Q: The target is an HTH gntR-type domain-containing protein, with this sequence: MIEQMRVDRSAPTLRELTLEKLRDAISQGFYRPGDRLIERTLCDQLGVSRTVVREVLRHLETEGLVETVAHSGPIVARLDPEQVQEIYEIRALLESEAARACAQLATPALMKQLREIRKEIEDAFDESDFRRVLAYTERFYEAMFAGGHKLMMHQVVKSLNGRINQLRSVTISSPGRGAESNREMNRLLSAIAKKDGDAAAAASLEHVRRAASIAMAALAEQESDQSA

The starting nanobody, numbered sequentially along its chain, is: EVQLVESGGGLVQPGGSLTLSCAASGFTFGPPFMAWYRQAPGKKRELVAGVLNLGFTNYMDSVKGRFTISRDNAKNSVYLQMNSLRAEDTAVYYCAALGKVGGRPYRTYWGQGTLVTVSS

A: Every structure and every effect on binding here is a computational prediction, not a measurement.

Q: My claim is that the nanobody's R107K variant binds better than its parent, the starting design. Agree or disagree?

A: Disagree; it is predicted to be about equal, so the parent stays. R107, in the binder's CDR3, only grazes target E223 and D225, and lysine likewise brushes target E223 and S227. Keeping a positive charge at the edge of the interface probably changes little.

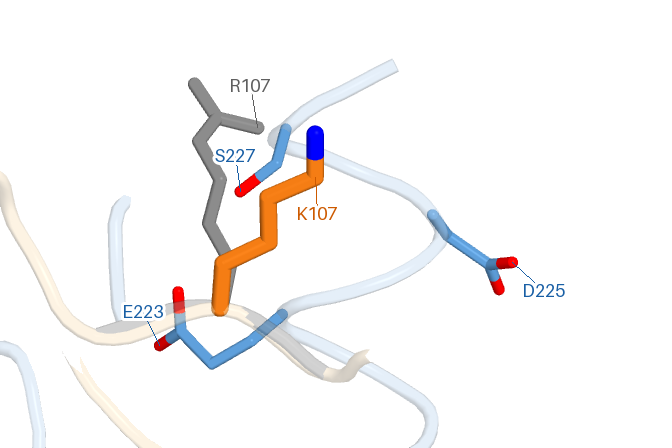
R107K with target E223, D225 and S227, showing the old side chain in gray, the new one in orange and target residues in blue. Here and below, any dashes link polar atoms that lie close in one sampled model; the text goes by what most predictions agree on, which may be fewer bonds.

Q: Can you tell me whether P32E/R107G damages the interface?

A: Yes, predicted binding suffers badly. In the parent, P32 of CDR1 rests against target M216, while binder R107 is peripheral. The variant cannot be placed on the target with confidence. A charge beside methionine may be costly, and glycine may loosen CDR3, but their effects can't be separated.

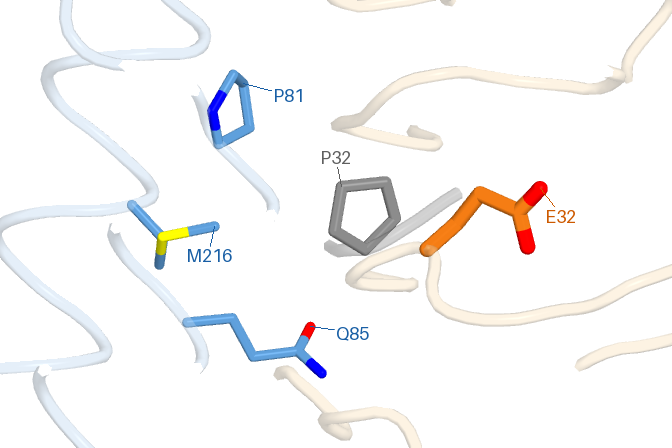
P32E with target P81, Q85 and M216.

Q: I only have budget for variants that improve binding. Does F56I qualify?

A: It doesn't; computed binding is flat. F56 in CDR2 lies against target R209, and isoleucine does the same. That suggests the contact needs nonpolar surface more than an aromatic ring.

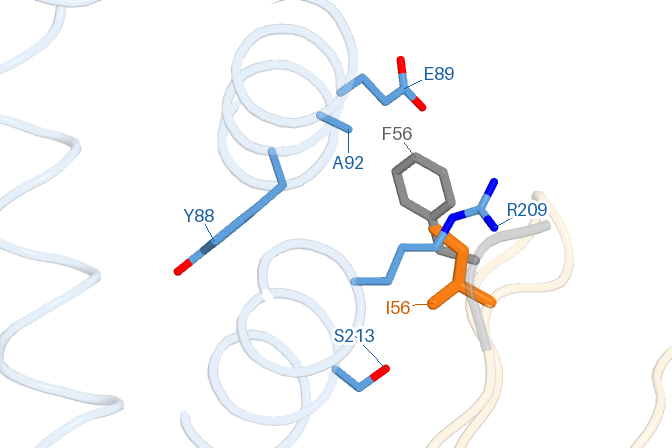
F56I with target Y88, E89, A92, R209 and S213.

Q: Following P32I, how does the binder compare with the parent?

A: It is predicted to bind better, and it becomes the parent. Where proline touches target M216, isoleucine reaches target P81, E82 and Q85. Binder L54 also gains target Q85 and binder L98 gains target M216, while binder T108 stops packing against target A220. The branched side chain may fit well against the proline ring and the carbon stems of the two polar residues.

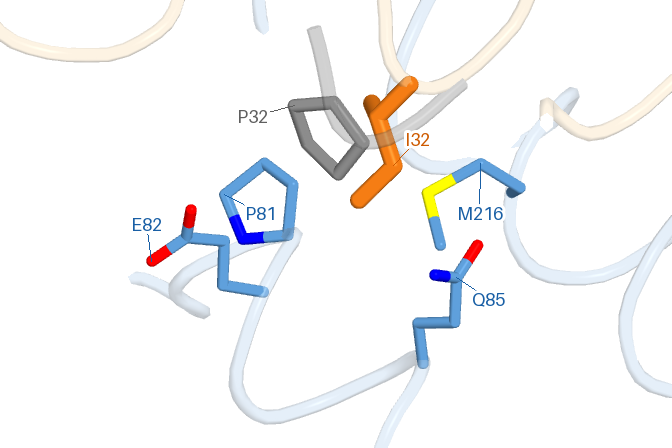
P32I with target P81, E82, Q85 and M216.

Q: I claim that L54I/L98F is a better binder than this parent. Do you agree?

A: I agree, it is modelled to bind better, and both substitutions carry forward. Binder I54 keeps leucine's contacts with target Q85 and E89. Binder F98 keeps target P81, M216, A220 and E223 and adds L219. A larger ring plausibly fills this mostly nonpolar patch more fully, though neither substitution is tested alone.

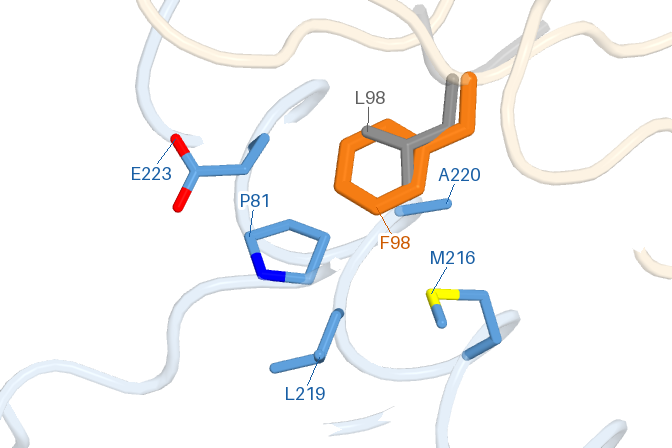
L98F with target P81, M216, L219, A220 and E223.

Q: Would I32V harm the interface?

A: Yes, binding is expected to suffer greatly. In the current parent, I32 touches target P81, E82, Q85 and M216, whereas the valine variant has no reliable bound arrangement. Valine is one carbon shorter and may fail to span those residues. Yet the small proline is tolerated in the starting design, so reach alone doesn't explain so large a drop.

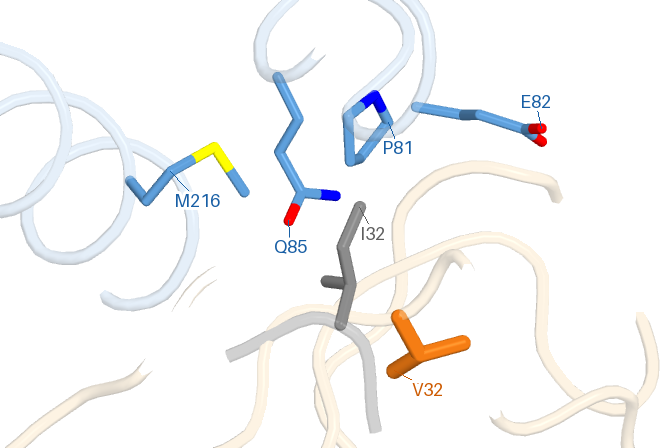
I32V with target P81, E82, Q85 and M216.

Q: If I pay only for improved binding, does N58Y/R107Y make the cut?

A: It doesn't; predicted binding goes down. Binder Y58 keeps asparagine's contact with target S213 and adds A217, while position 107 still only skims the target. Elsewhere, binder P31 gains target E82 and Q85 and binder L47 gains target A217, but binder I32 loses target P81, Q85 and M216. The added bulk may shift the nanobody, trading useful contacts for poorer ones.

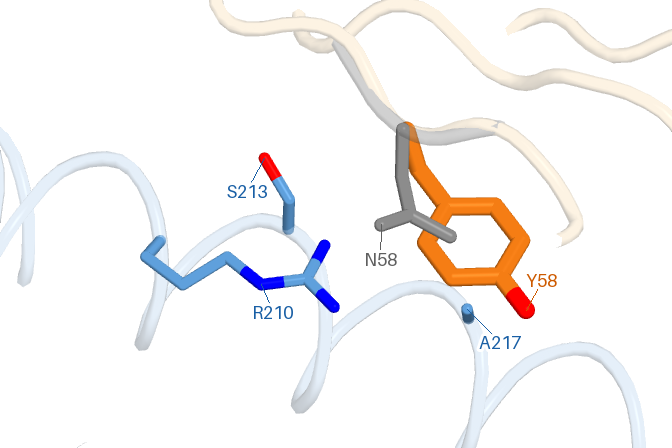
N58Y with target R210, S213 and A217, with the parent overlaid on the variant's pose.

Q: How does Y106L compare with the parent in binding?

A: It is predicted to bind far worse. Y106 in CDR3 sits against target P81 and E82 and hydrogen bonds to E82. Leucine retains only P81. A salt bridge appears between binder K100 and target E82, but apparently cannot replace what the tyrosine's ring and hydroxyl provide.

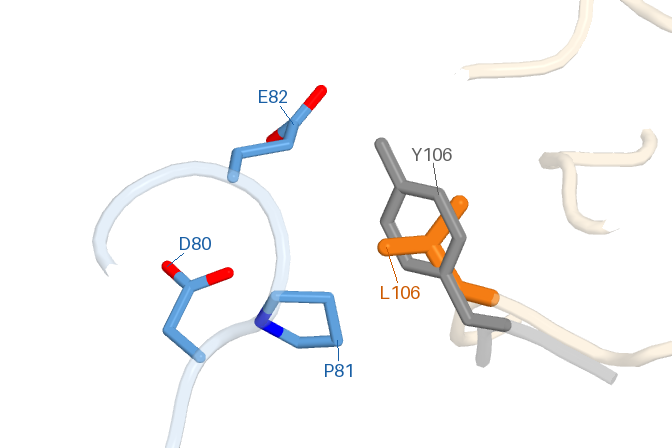
Y106L with target D80, P81 and E82.

Q: Suppose I say L52E/F98L beats the parent. Agree or disagree?

A: Disagree; modelled binding is much worse. In the parent, binder L52 and F98 both touch target M216, and the variant yields no trustworthy pose. Leucine at 98 is tolerated in earlier parents, so suspicion falls mainly on putting a charge at 52 against methionine, though that substitution isn't isolated.

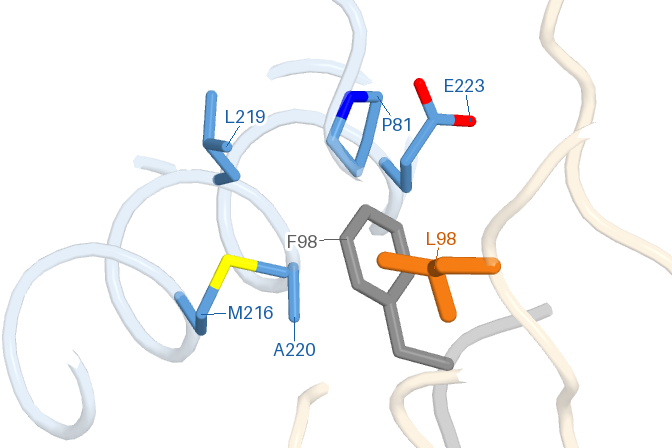
F98L with target P81, M216, L219, A220 and E223.

Q: Does N53L/R107P damage the interface?

A: Yes, binding is predicted to suffer. Binder N53 hydrogen bonds to target Q85; in the variant, L53 and I54 make backbone hydrogen bonds with it. Binder P107, like the arginine, hardly meets target E223, but neighbouring Y106 loses both its packing and its hydrogen bond with target E82. Binder K100 gains a salt bridge to target D80, while binder K64 nears the similarly charged target R210. Proline may distort CDR3, although either substitution could be responsible.

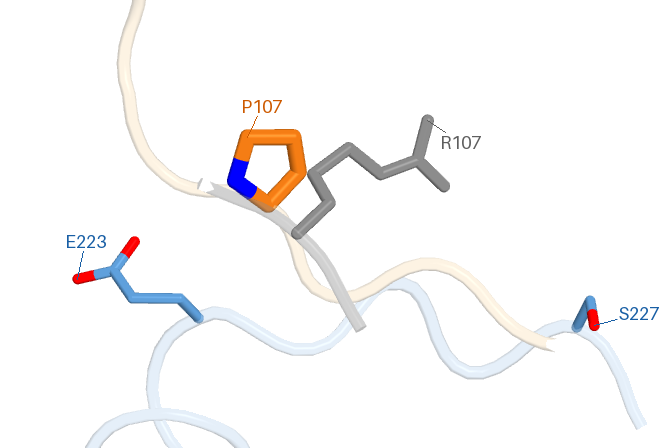
R107P with target E223 and S227.

Q: Does F56I/N58D earn a place in a budget reserved for better binders?

A: It doesn't; computed binding falls sharply. In the parent, F56 touches target R209 and A212, and binder N58 touches target S213. The variant's placement is too uncertain to give contacts. Since F56I alone is neutral in the starting design, an unpaired charge at 58 is a plausible cause, but so is the combination.

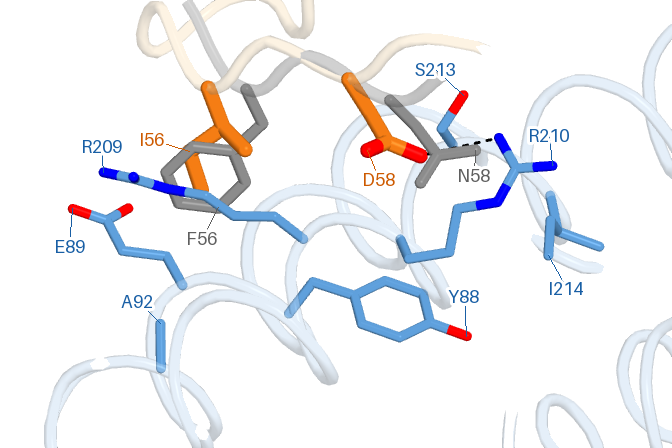
F56I/N58D with target residues including E89, R209, R210, S213 and I214.

Q: After G102P, where does the binder stand against the parent?

A: It is expected to bind better, and G102P joins the parent. Neither glycine nor proline at this CDR3 position makes a lasting target contact, so direct contacts don't explain the gain. Proline restricts the backbone and might hold the loop in a shape suited to binding.

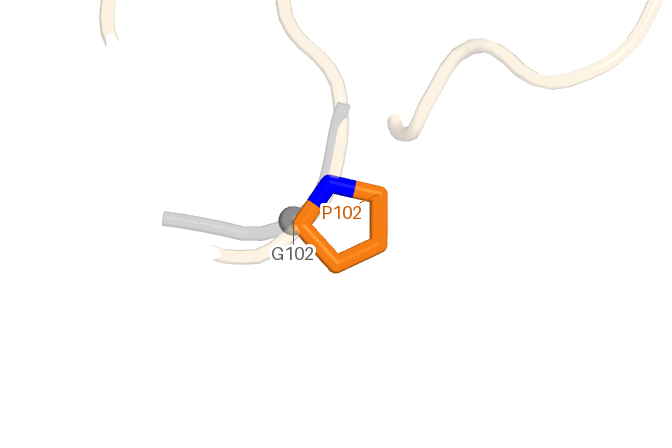
G102P, with no target residue near enough to be drawn.

Q: My claim is that I32K/F56Y improves on this parent. Do you agree?

A: I disagree; it is predicted to be far worse. Binder K32 forms a salt bridge with target E82 but gives up isoleucine's packing against P81, E82, Q85 and M216. Binder Y56 keeps target R209 and A212. Binder N53 and I54 lose target Q85, which binder P31 and L52 now meet, and binder N58 loses its hydrogen bond to target S213. Lost nonpolar packing at 32 seems the likelier cause, though the pair leaves that open.

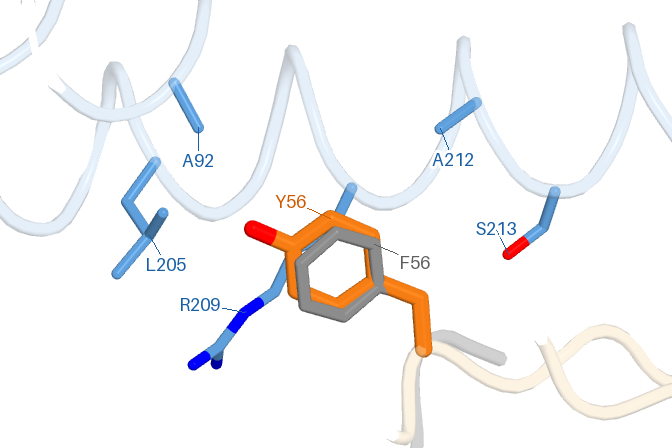
F56Y with target A92, L205, R209, A212 and S213.

Q: Can you say whether N58T hurts the interface?

A: No, predicted binding holds about level, and the parent keeps N58. That asparagine now hydrogen bonds to target S213 and touches S213 and I214. Threonine keeps only the packing with S213, while binder T57 gains a backbone hydrogen bond to that serine, which may offset the loss.

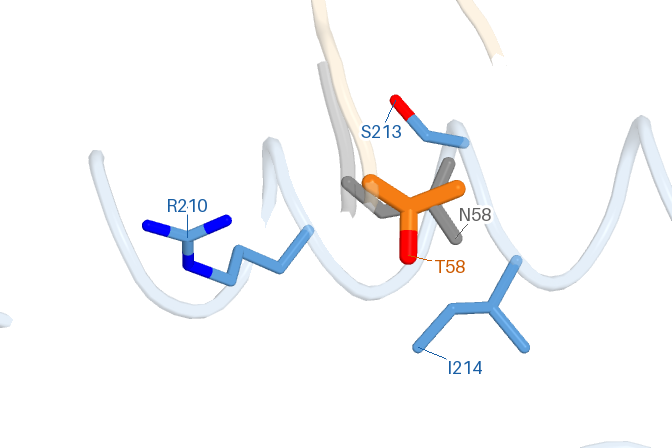
N58T with target R210, S213 and I214.

Q: With funds only for gains in binding, should I include F98S?

A: No; modelled binding drops steeply. Binder F98 covers target P81, M216, L219, A220 and E223, and with serine no dependable complex emerges. A small polar side chain probably leaves this largely hydrophobic patch unfilled.

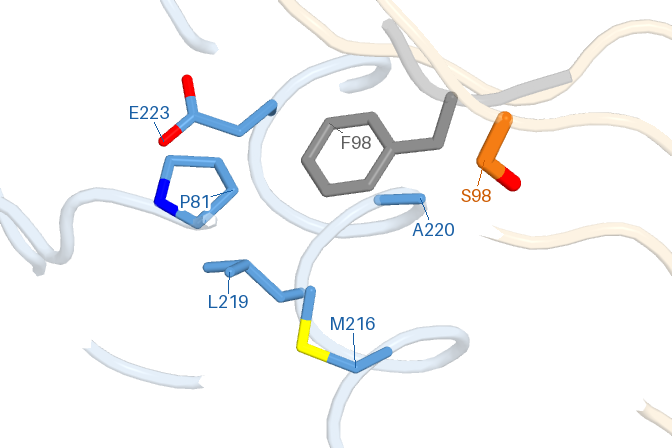
F98S with target P81, M216, L219, A220 and E223.

Q: With P102 now in the parent, how does Y106L compare?

A: It is again predicted to bind far worse. Leucine keeps target P81 but loses tyrosine's packing and hydrogen bond with target E82, and binder I32 also slips off target M216. The same outcome in two parents suggests that the tyrosine's hold on E82 matters.

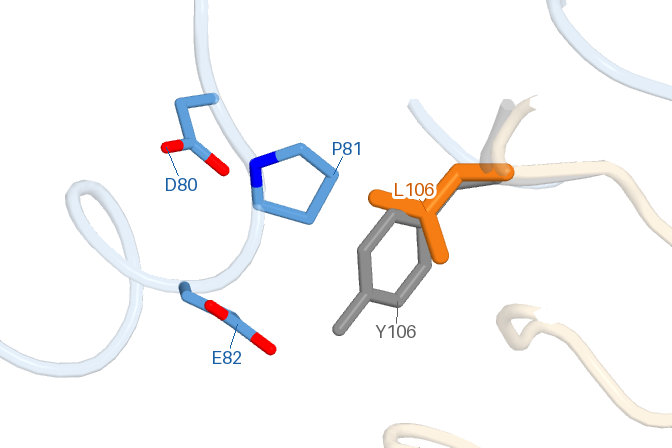
Y106L in the P102 parent, with target D80, P81 and E82.

Q: Which design comes out best overall?

A: The one carrying P32I/L54I/L98F/G102P. It is predicted to bind far better than the start, with a confidently modelled interface. Its sequence is: EVQLVESGGGLVQPGGSLTLSCAASGFTFGPIFMAWYRQAPGKKRELVAGVLNIGFTNYMDSVKGRFTISRDNAKNSVYLQMNSLRAEDTAVYYCAAFGKVPGRPYRTYWGQGTLVTVSS

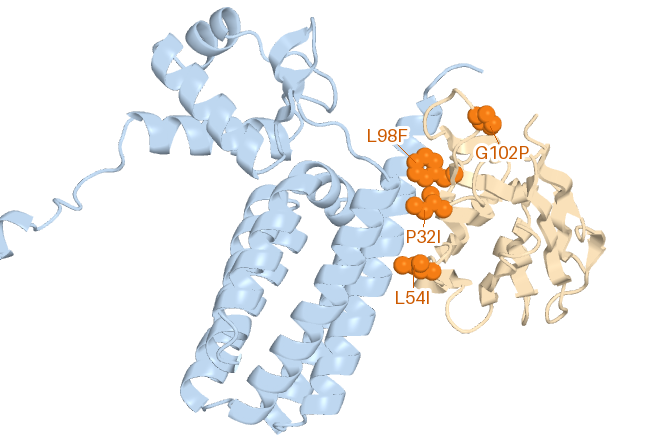
The whole final complex, with the target in pale blue, the binder in pale orange and the side chains of P32I/L54I/L98F/G102P as orange spheres.

Q: What does this target want from a binder?

A: The predictions favor nonpolar side chains that bridge two helical stretches of the target, one around P81 to E89 and the other around M216 to A220. Isoleucine at binder position 32 and phenylalanine at 98 each touch both, while binder F33 and L52 help surround target M216. Tyrosine is favored at 106, where it both packs against and hydrogen bonds to target E82.

Around that core, binder N53 and I54 meet target Q85, and a small neutral polar residue at 58, asparagine or threonine, suits target S213. Proline is favored over glycine at binder position 102 despite making no steady contact. As single substitutions in the starting design, isoleucine at 56 and lysine at 107 make little difference.

The predictions disfavor valine at 32, serine at 98 and leucine at 106. With less certainty, because the substitutions come in pairs, they also argue against charges at 32, 52 and 58, and against N58Y/R107Y and N53L/R107P. Wherever a new salt bridge comes with lost packing at binder position 32 or 106, predicted binding falls, so that packing is the thing to preserve.